The target was the movement and silencing protein TGBp1 from Narcissus mosaic virus.

Target sequence: MDCKYLLELLDSYSFIRSSRSFSSPIIIHGVAGCGKSTIIQKIALAFPELLIGSFTPALLDSNSGRKQLAVTSDPLDILDEYLGGPNPVVRLAKFCDPLQYSCEQPEVPHFTSLLTWRFCVRTTALLNGIFGCQIKSRREDLCHLTHENPYTTDPKGVVVAHEQEVINLLLQHGCPVTPTQHLWGLTIPVVSVYITSIASLSTVDRANLFLSLTRDSKALHIFEFDAWSHATC

Starting nanobody: EVQLVESGGGVVQPGGSLRLSCAASGFTSNPDIMYWYRQAAGIERELIASISISGSTYYVDSVKGRFTISRDNSENTMYLQMNSLRAEDTGLYYCAASDFDSEDNKFYWGQGTLVTVSS

The predicted pose of the binder on its target:
Amino acid sequence: MDCKYLLELLDSYSFIRSSRSFSSPIIIHGVAGCGKSTIIQKIALAFPELLIGSFTPALLDSNSGRKQLAVTSDPLDILDEYLGGPNPVVRLAKFCDPLQYSCEQPEVPHFTSLLTWRFCVRTTALLNGIFGCQIKSRREDLCHLTHENPYTTDPKGVVVAHEQEVINLLLQHGCPVTPTQHLWGLTIPVVSVYITSIASLSTVDRANLFLSLTRDSKALHIFEFDAWSHATC
Amino acid sequence: EVQLVESGGGVVQPGGSLRLSCAASGFTSNPDIMYWYRQAAGIERELIASISISGSTYYVDSVKGRFTISRDNSENTMYLQMNSLRAEDTGLYYCAASDFDSEDNKFYWGQGTLVTVSS
Repeated sequence: MDCKYLLELLDSYSFIRSSRSFSSPIIIHGVAGCGKSTIIQKIALAFPELLIGSFTPALLDSNSGRKQLAVTSDPLDILDEYLGGPNPVVRLAKFCDPLQYSCEQPEVPHFTSLLTWRFCVRTTALLNGIFGCQIKSRREDLCHLTHENPYTTDPKGVVVAHEQEVINLLLQHGCPVTPTQHLWGLTIPVVSVYITSIASLSTVDRANLFLSLTRDSKALHIFEFDAWSHATC
Repeated sequence: EVQLVESGGGVVQPGGSLRLSCAASGFTSNPDIMYWYRQAAGIERELIASISISGSTYYVDSVKGRFTISRDNSENTMYLQMNSLRAEDTGLYYCAASDFDSEDNKFYWGQGTLVTVSS
């Protein structure tokens, strides 16, 4: 096991060193699509003896990798998504995207990245405006991001919402809805997000909205009731 | 051919318990998310609980603490344990499933099983 290789990977993925003095484990924060999973995969290939765990929900996908909680491992060398549950002893590094959690006291990171390959410039501009962050996109193409009238336009793809009133309304109109807590760790080609208002967000609402806005790979459609009517839904 | 078959409905007194099952067949792999919906007479279907392939759960407030959703991925079967049943829990309970592994994003429904809570 070699901390040097981890540090070289963090540098090559443009992670920025904070002022926190080095300690074990190294705490690494990165926005979705910044290369966290790729870094962990490269370390696992180079050092197959390392014990690596994750709180990401276990997903079986024949075309991509999967992550699973290490059921019996305490301690671990590396823990991905460390805000997802109670931490065992971790010897080398912990990774997470803190924007996906409602945790009010994440650990102070040694390294941070806000550079993403997942989201286009339109999506990052939206996220930065809502969440007050400085995410930058390395994606060169324009993504399909739309703001739609929920009263006149039908949704496309997977319909997601987190507000119970919105979920109830969608079901009353015969529209199946996926609650946002199921989205953690998924990538979905086309997503339609329904919300009352972006302007009034609790900490829990912020995490749910961030999850909803970051799941698509092809198209994201946003249906905000208060943007199109004074009527309450 | 995808099929969702519910069972376990019946008549029970207030405060009683029932366990519903939903057997899923015809999927290439296990569905990404399975759902329990409920439909009372004269009302549209409502989502009451759901569970992902990884075991993540969701409940509406009216059933939290009383209902427990679970699934057995090896048998491709979902369950709903309903405790402390109330008259307003009376309705037709539907299993549903969604599968995100293709661009179709298909959503599937069962036929429903009737739950009646009465004295």

Every structure and every verdict here came from prediction, and none from a binding measurement.

## Design 1: I33->Q/S52->Q/F107->L

These swaps changed a residue in each CDR of the starting nanobody, which had no reliable placement on the target and so no contacts to assign. The result was a poorer predicted binder. It could not be placed either, leaving the reason unknown.

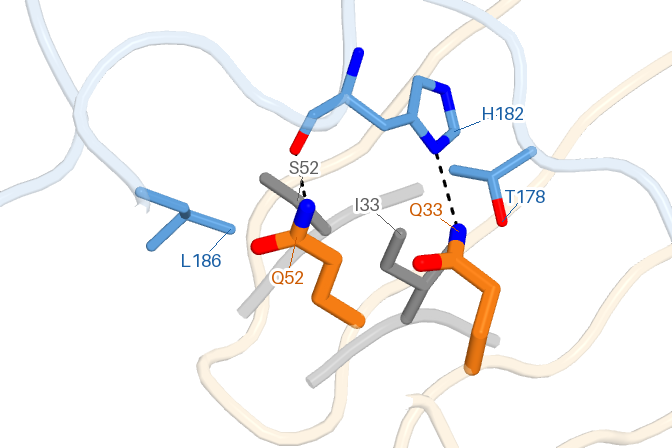
I33->Q/S52->Q near target T178, H182 and L186, with old side chains gray, new ones orange and target residues blue. Each close-up shows one of several predicted models, with close polar atoms joined by dashes; the text counts only contacts that most of the models share.

## Design 2: S54->D/F100->Y

Again on the starting sequence, CDR2 received a negative charge and CDR3 a ring hydroxyl, at positions with no known partners. The pair was computed to be unfavorable and was dropped. The binding mode remained too uncertain to explain why.

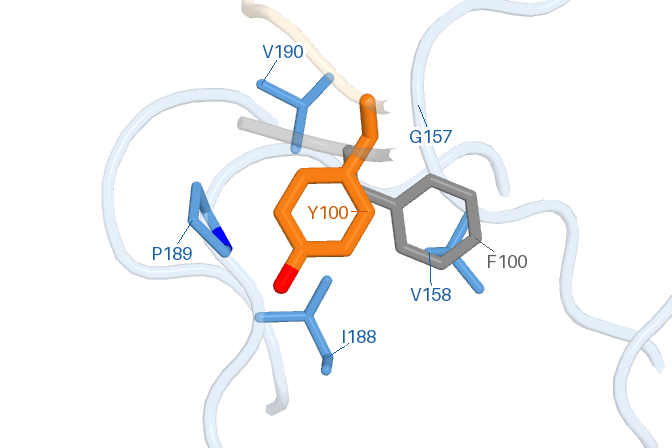
F100->Y, with the old binder overlaid on the new pose, near target G157, V158, I188, P189 and V190.

## Design 3: D32->N/S56->T/F107->H

These swaps removed a charge from CDR1, added a methyl in CDR2 and made a CDR3 ring more polar; the old residues had no assignable contacts. This was a better predicted binder and became the best design so far.

The nanobody now had a defined site. Its T56 hydrogen bonded to target H182, including through the backbone, and its H107 rested on target P176, while N32 found no stable partner. No single swap could be credited.

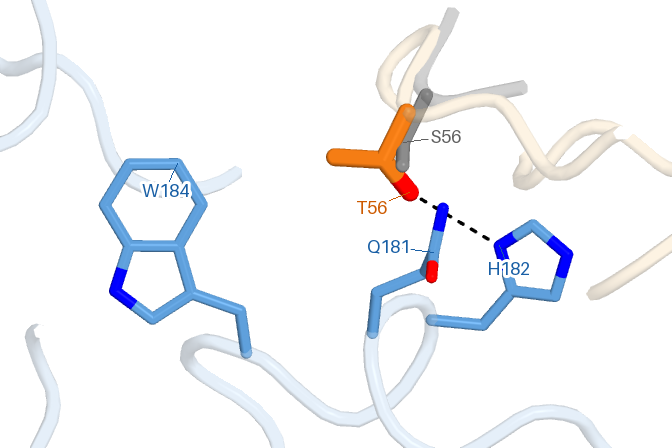
S56->T beside target Q181, H182 and W184.

## Design 4: N105->A

In CDR3, N105 lay against target V158. Trimming it to alanine was computed to be slightly favorable, and the swap was kept. A105 held the same contact, and binder E103 came to pack against target K218. A methyl probably suited the nonpolar valine a little better than an amide did.

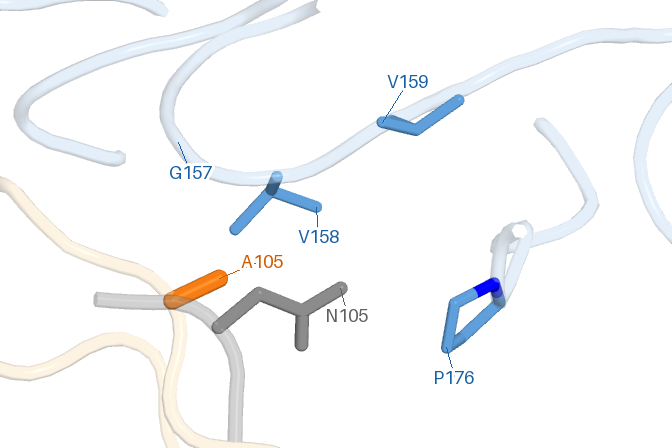
N105->A beside target G157, V158, V159 and P176.

## Design 5: T57->E/H107->V

Binder T57, in CDR2, made a backbone hydrogen bond to target Q181, and binder H107 covered target P176. Replacing both gave a far poorer predicted binder, with no dependable pose. Rings often stack well on proline, so valine may have been a poor substitute, but the added charge could equally have been responsible.

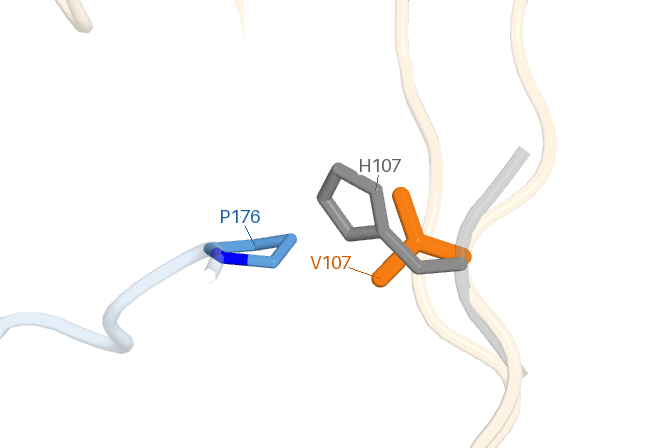
H107->V next to target P176.

## Design 6: I33->V/D101->Y

I33 in CDR1 packed against target H182, while D101 in CDR3 only grazed target P189. Together the swaps were computed to be favorable, and both were carried forward.

V33 still reached H182. Y101 lay on target I188 and P189 and hydrogen bonded to the target backbone at T187, although binder E103 lost its salt bridge to target K218. Exchanging a carboxylate for a ring plausibly suited this nonpolar patch, but V33 may also have contributed.

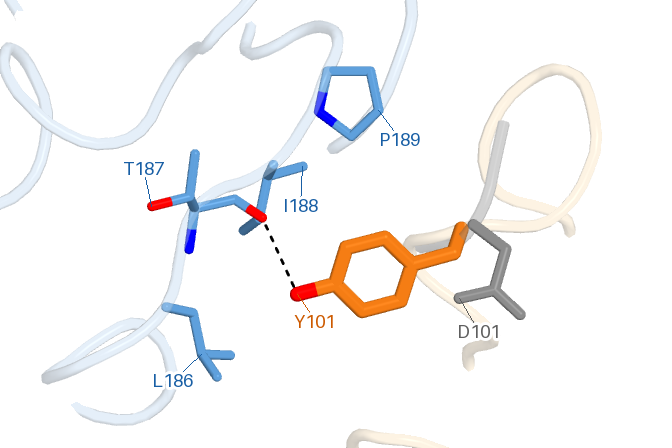
D101->Y beside target L186, T187, I188 and P189.

## Design 7: Y35->M/Y101->T/A105->K

In the best design so far, Y35 of CDR1 hydrogen bonded to target T178, Y101 engaged target T187 to P189, and A105 sat against target G157 and V158. The triple swap was computed to be strongly unfavorable. The nanobody no longer had a credible placement. The missing hydroxyl at 35, smaller surface at 101 and long charged side chain at 105 were all possible causes.

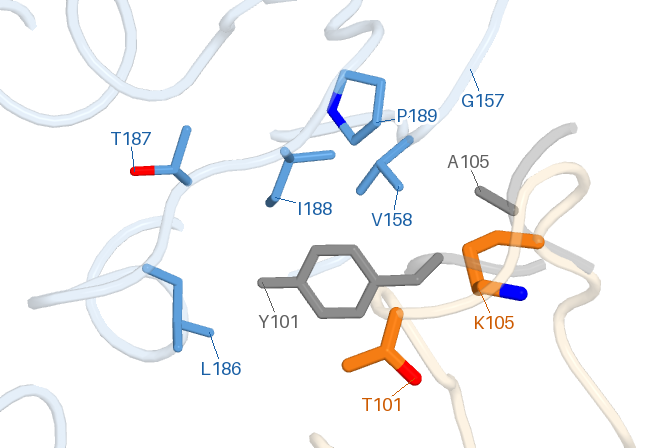
Y101->T/A105->K near target G157, V158 and L186 to P189.

## Design 8: T56->H/T57->H

Binder T56 touched target Q181 and made a backbone hydrogen bond to target H182; binder T57 made one to Q181. Predicted binding was about unchanged, so the threonines stayed. H56 leaned on target W184 instead, and H57 preserved the bond to Q181, as might be expected of a main-chain interaction.

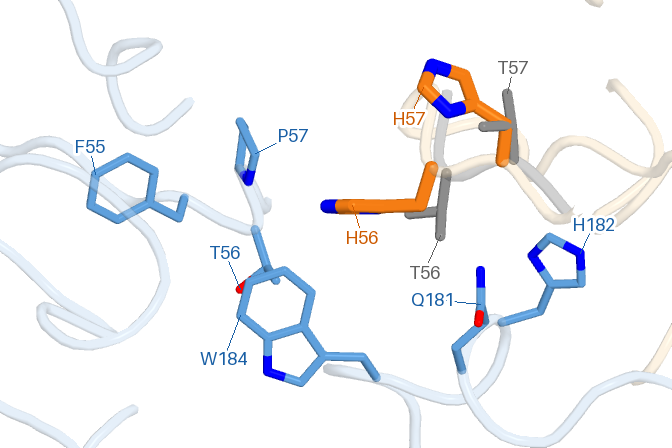
Binder T56->H/T57->H near target P57, Q181, H182 and W184.

## Design 9: S54->D

S54 in CDR2 rested against target P57. Aspartate there was computed to be neutral and was not adopted. It kept the proline contact, while binder S29 and N30 gained contacts and binder E44 and Y58 lost some. This tolerance hinted that F100->Y had been the liability in design 2, though the background differed.

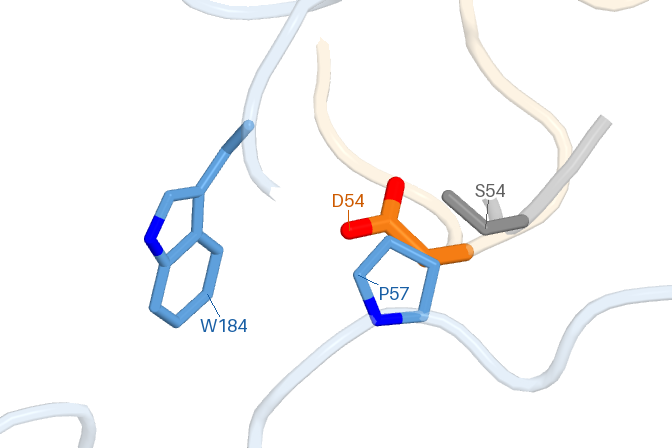
S54->D near target P57 and W184.

## Design 10: Y58->L

Y58 in CDR2 hydrogen bonded to target Q164 and spread across target I167, P179 and Q181. With leucine, the nanobody was a much poorer predicted binder.

L58 touched target P179, Q181 and H182 but no longer reached Q164 or I167. Hydrophobicity alone was apparently insufficient: tyrosine offers a broad, flat face with a hydrogen bonding group at its tip, and leucine has neither.

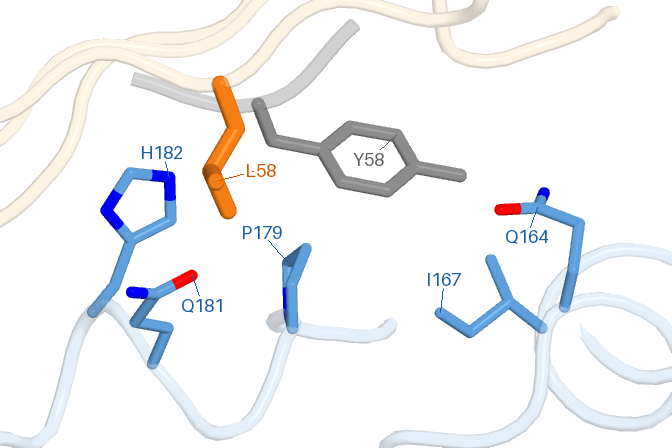
Y58->L among target Q164, I167, P179, Q181 and H182.

## Design 11: I51->S/Y101->L

I51 in CDR2 only brushed target H182, whereas binder Y101 packed against target I188 and P189 and bonded to the T187 backbone. A slightly better predicted binder resulted, and it became the best design so far.

S51 remained marginal, and L101 merely skimmed P189, so the tyrosine's contacts seemed dispensable. Binder S54 gained a hydrogen bond to target W184, and binder T56 to target Q181 and H182, which may have compensated.

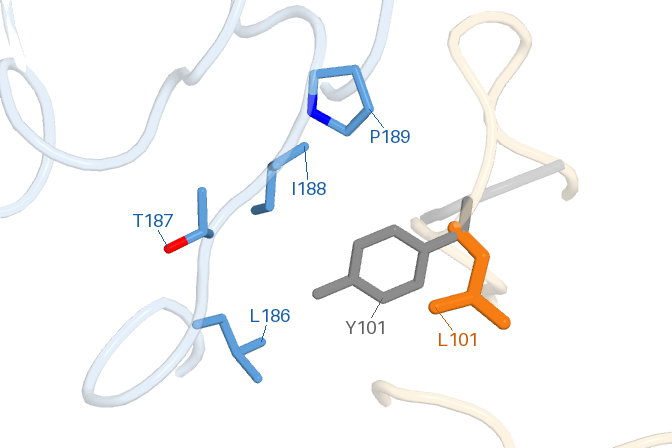
Y101->L beside target L186, T187, I188 and P189.

## Design 12: S51->I

This swap restored isoleucine where binder S51 scarcely met target H182. It made no appreciable difference to predicted binding, and serine was retained. I51 was just as peripheral, with some reshuffling of nearby CDR2 contacts. That pointed tentatively to Y101->L as the source of the previous small gain.

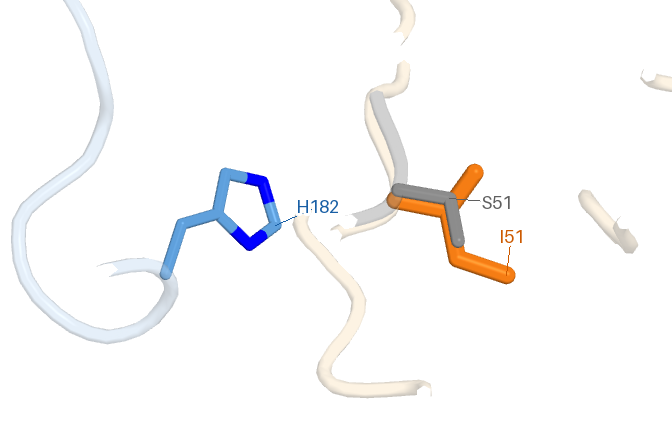
S51->I near target H182.

## Design 13: S98->Q

S98 in CDR3 had no consistent contact with the target. Lengthening it to glutamine was computed to be slightly favorable, giving a new best design so far. Q98 reached target V158, and binder N32, Y35 and L47 gained packing against target L186, T178 and L171, respectively. The longer side chain probably filled space that serine had left open.

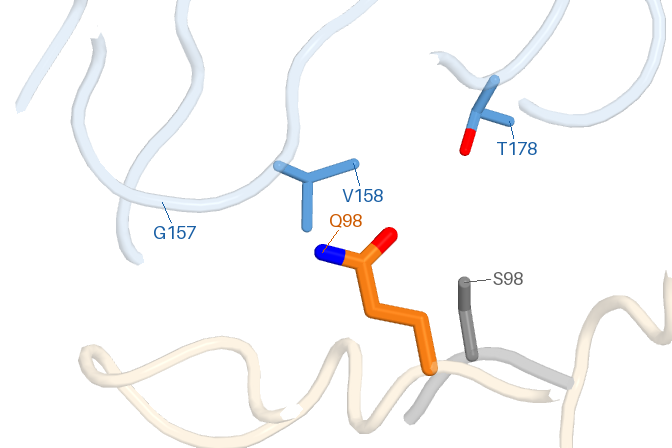
S98->Q beside target G157, V158 and T178.

## Design 14: F100->V/L101->S

Binder F100 nestled among target V158, T178, L186 and I188, with its neighbor L101 at the edge of target P189. Shrinking both produced a poorer predicted binder.

V100 reached only V158 and I188, and S101 stayed marginal. An underfilled hydrophobic patch around position 100 was the likeliest explanation, although the swaps were not tested separately.

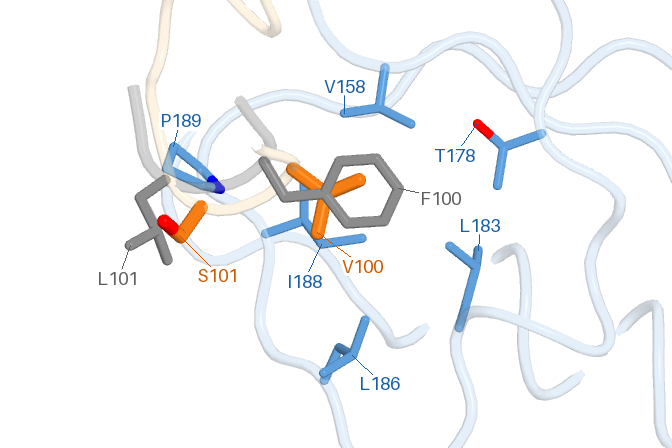
F100->V/L101->S among target V158, T178, L183, L186, I188 and P189.

## Design 15: N32->Y

N32 in CDR1 lay against target L186. The tyrosine version was neither a better nor a poorer predicted binder, so asparagine stayed. Y32 touched the same leucine and nothing new, suggesting that the extra bulk had little to engage.

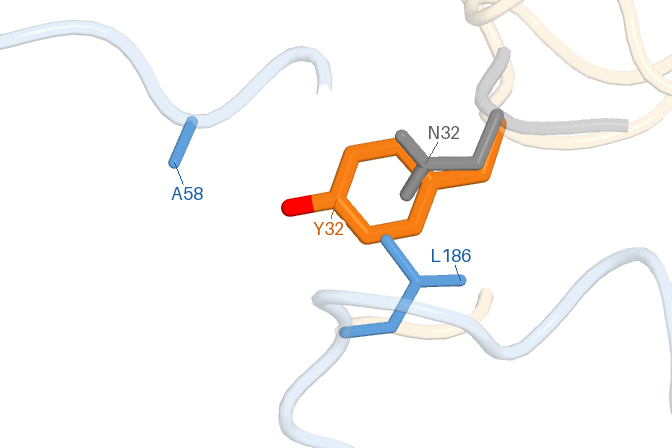
N32->Y near target A58 and L186.

## Design 16: T56->S

Binder T56 hydrogen bonded to target H182. Returning to the original serine was computed to be neutral, and threonine remained. S56 made the same bond, so the methyl seemed unnecessary. In hindsight, D32->N or F107->H probably mattered more in design 3.

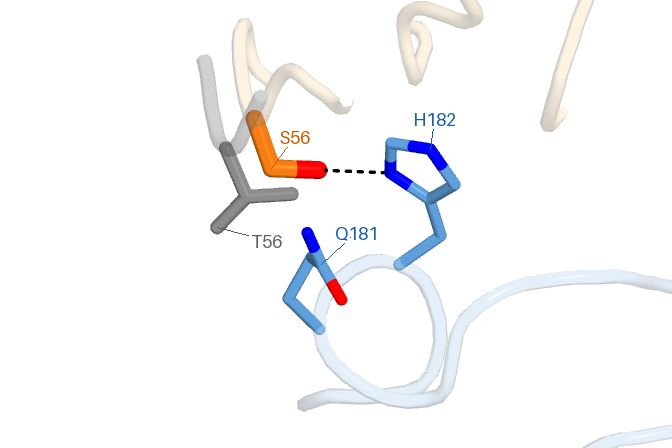
T56->S beside target Q181 and H182.

## Design 17: Y35->V

Binder Y35 both packed against and hydrogen bonded to target T178. Valine was computed to be highly unfavorable.

V35 made no lasting target contact, and binder L47, Q98 and F100 each lost some packing. A new hydrogen bond from binder Q98 to T178 did not make up for this. The tyrosine likely supported its neighbors as well as reaching the target, which could also help explain design 7.

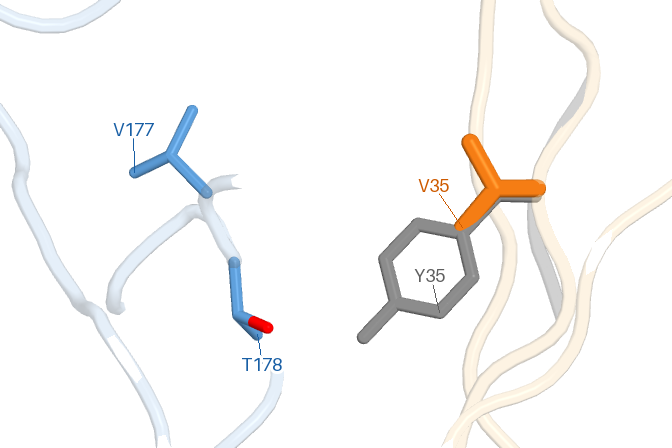
Y35->V near target V177 and T178.

## Design 18: A105->V

Binder A105 fitted against target G157 and V158. Enlarging it to valine made a poorer predicted binder. V105 kept both partners, but binder N32, Y35 and L47 lost packing while CDR2 gained contacts. Since asparagine had also trailed alanine, space here was probably tight, and a branched side chain may have nudged the nanobody aside.

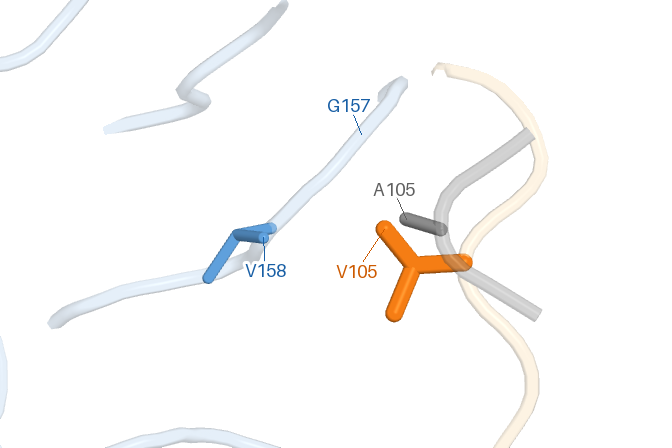
A105->V against target G157 and V158.

## Design 19: E103->M

E103 in CDR3 lay along target V190 and K218 and formed a salt bridge with the lysine. The swap was computed to be unfavorable. Methionine preserved the packing on both but could not pair with the charge, suggesting that the carboxylate mattered, though contacts elsewhere shifted too.

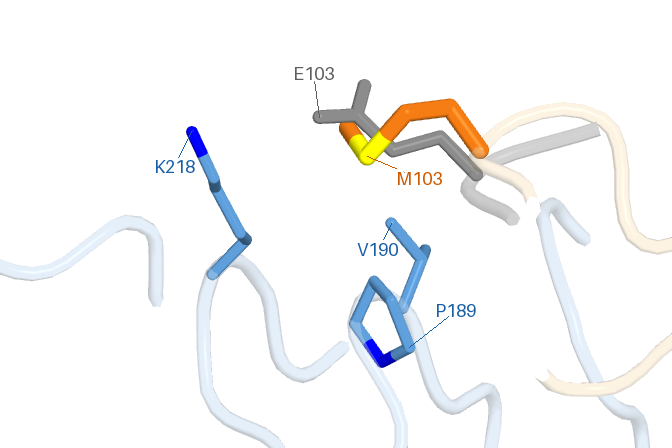
E103->M beside target P189, V190 and K218.

## The overall best design

Design 13 finished on top, a far better predicted binder than the start, with a moderately confident modelled interface. It carried D32->N/I33->V/I51->S/S56->T/S98->Q/D101->L/N105->A/F107->H.

Final sequence: EVQLVESGGGVVQPGGSLRLSCAASGFTSNPNVMYWYRQAAGIERELIASSSISGTTYYVDSVKGRFTISRDNSENTMYLQMNSLRAEDTGLYYCAAQDFLSEDAKHYWGQGTLVTVSS

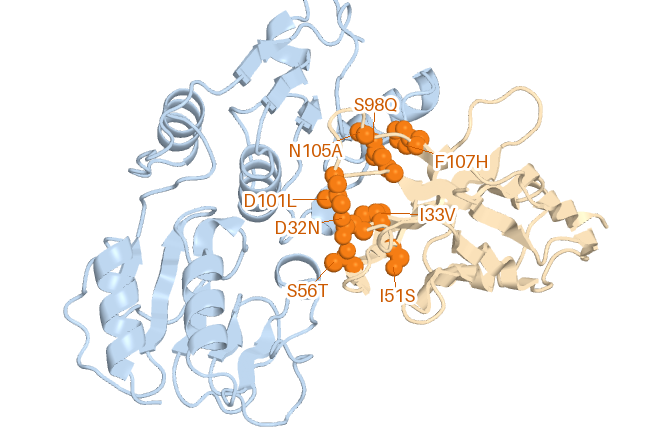
The final complex, with the target pale blue, the binder pale orange and side chains changed from the start as orange spheres.

Above all, the predictions favored tyrosines at binder positions 35 and 58, combining packing with hydrogen bonds to target T178 and Q164, respectively. In CDR3 they favored glutamate at 103 opposite target K218, a small alanine at 105 against target G157 and V158, and, slightly, glutamine at 98 reaching V158. Combined swaps gave less direct support to phenylalanine at 100 in the patch around target L186 and I188, histidine at 107 on target P176, and leucine or tyrosine over aspartate at 101.

Binder positions 32, 51, 54 and 56 tolerated the alternatives tried singly. The changes to avoid, by these predictions, were aliphatic replacements for Y35 or Y58, extra bulk at 105, loss of the charge at 103 and, less certainly, a smaller side chain at 100.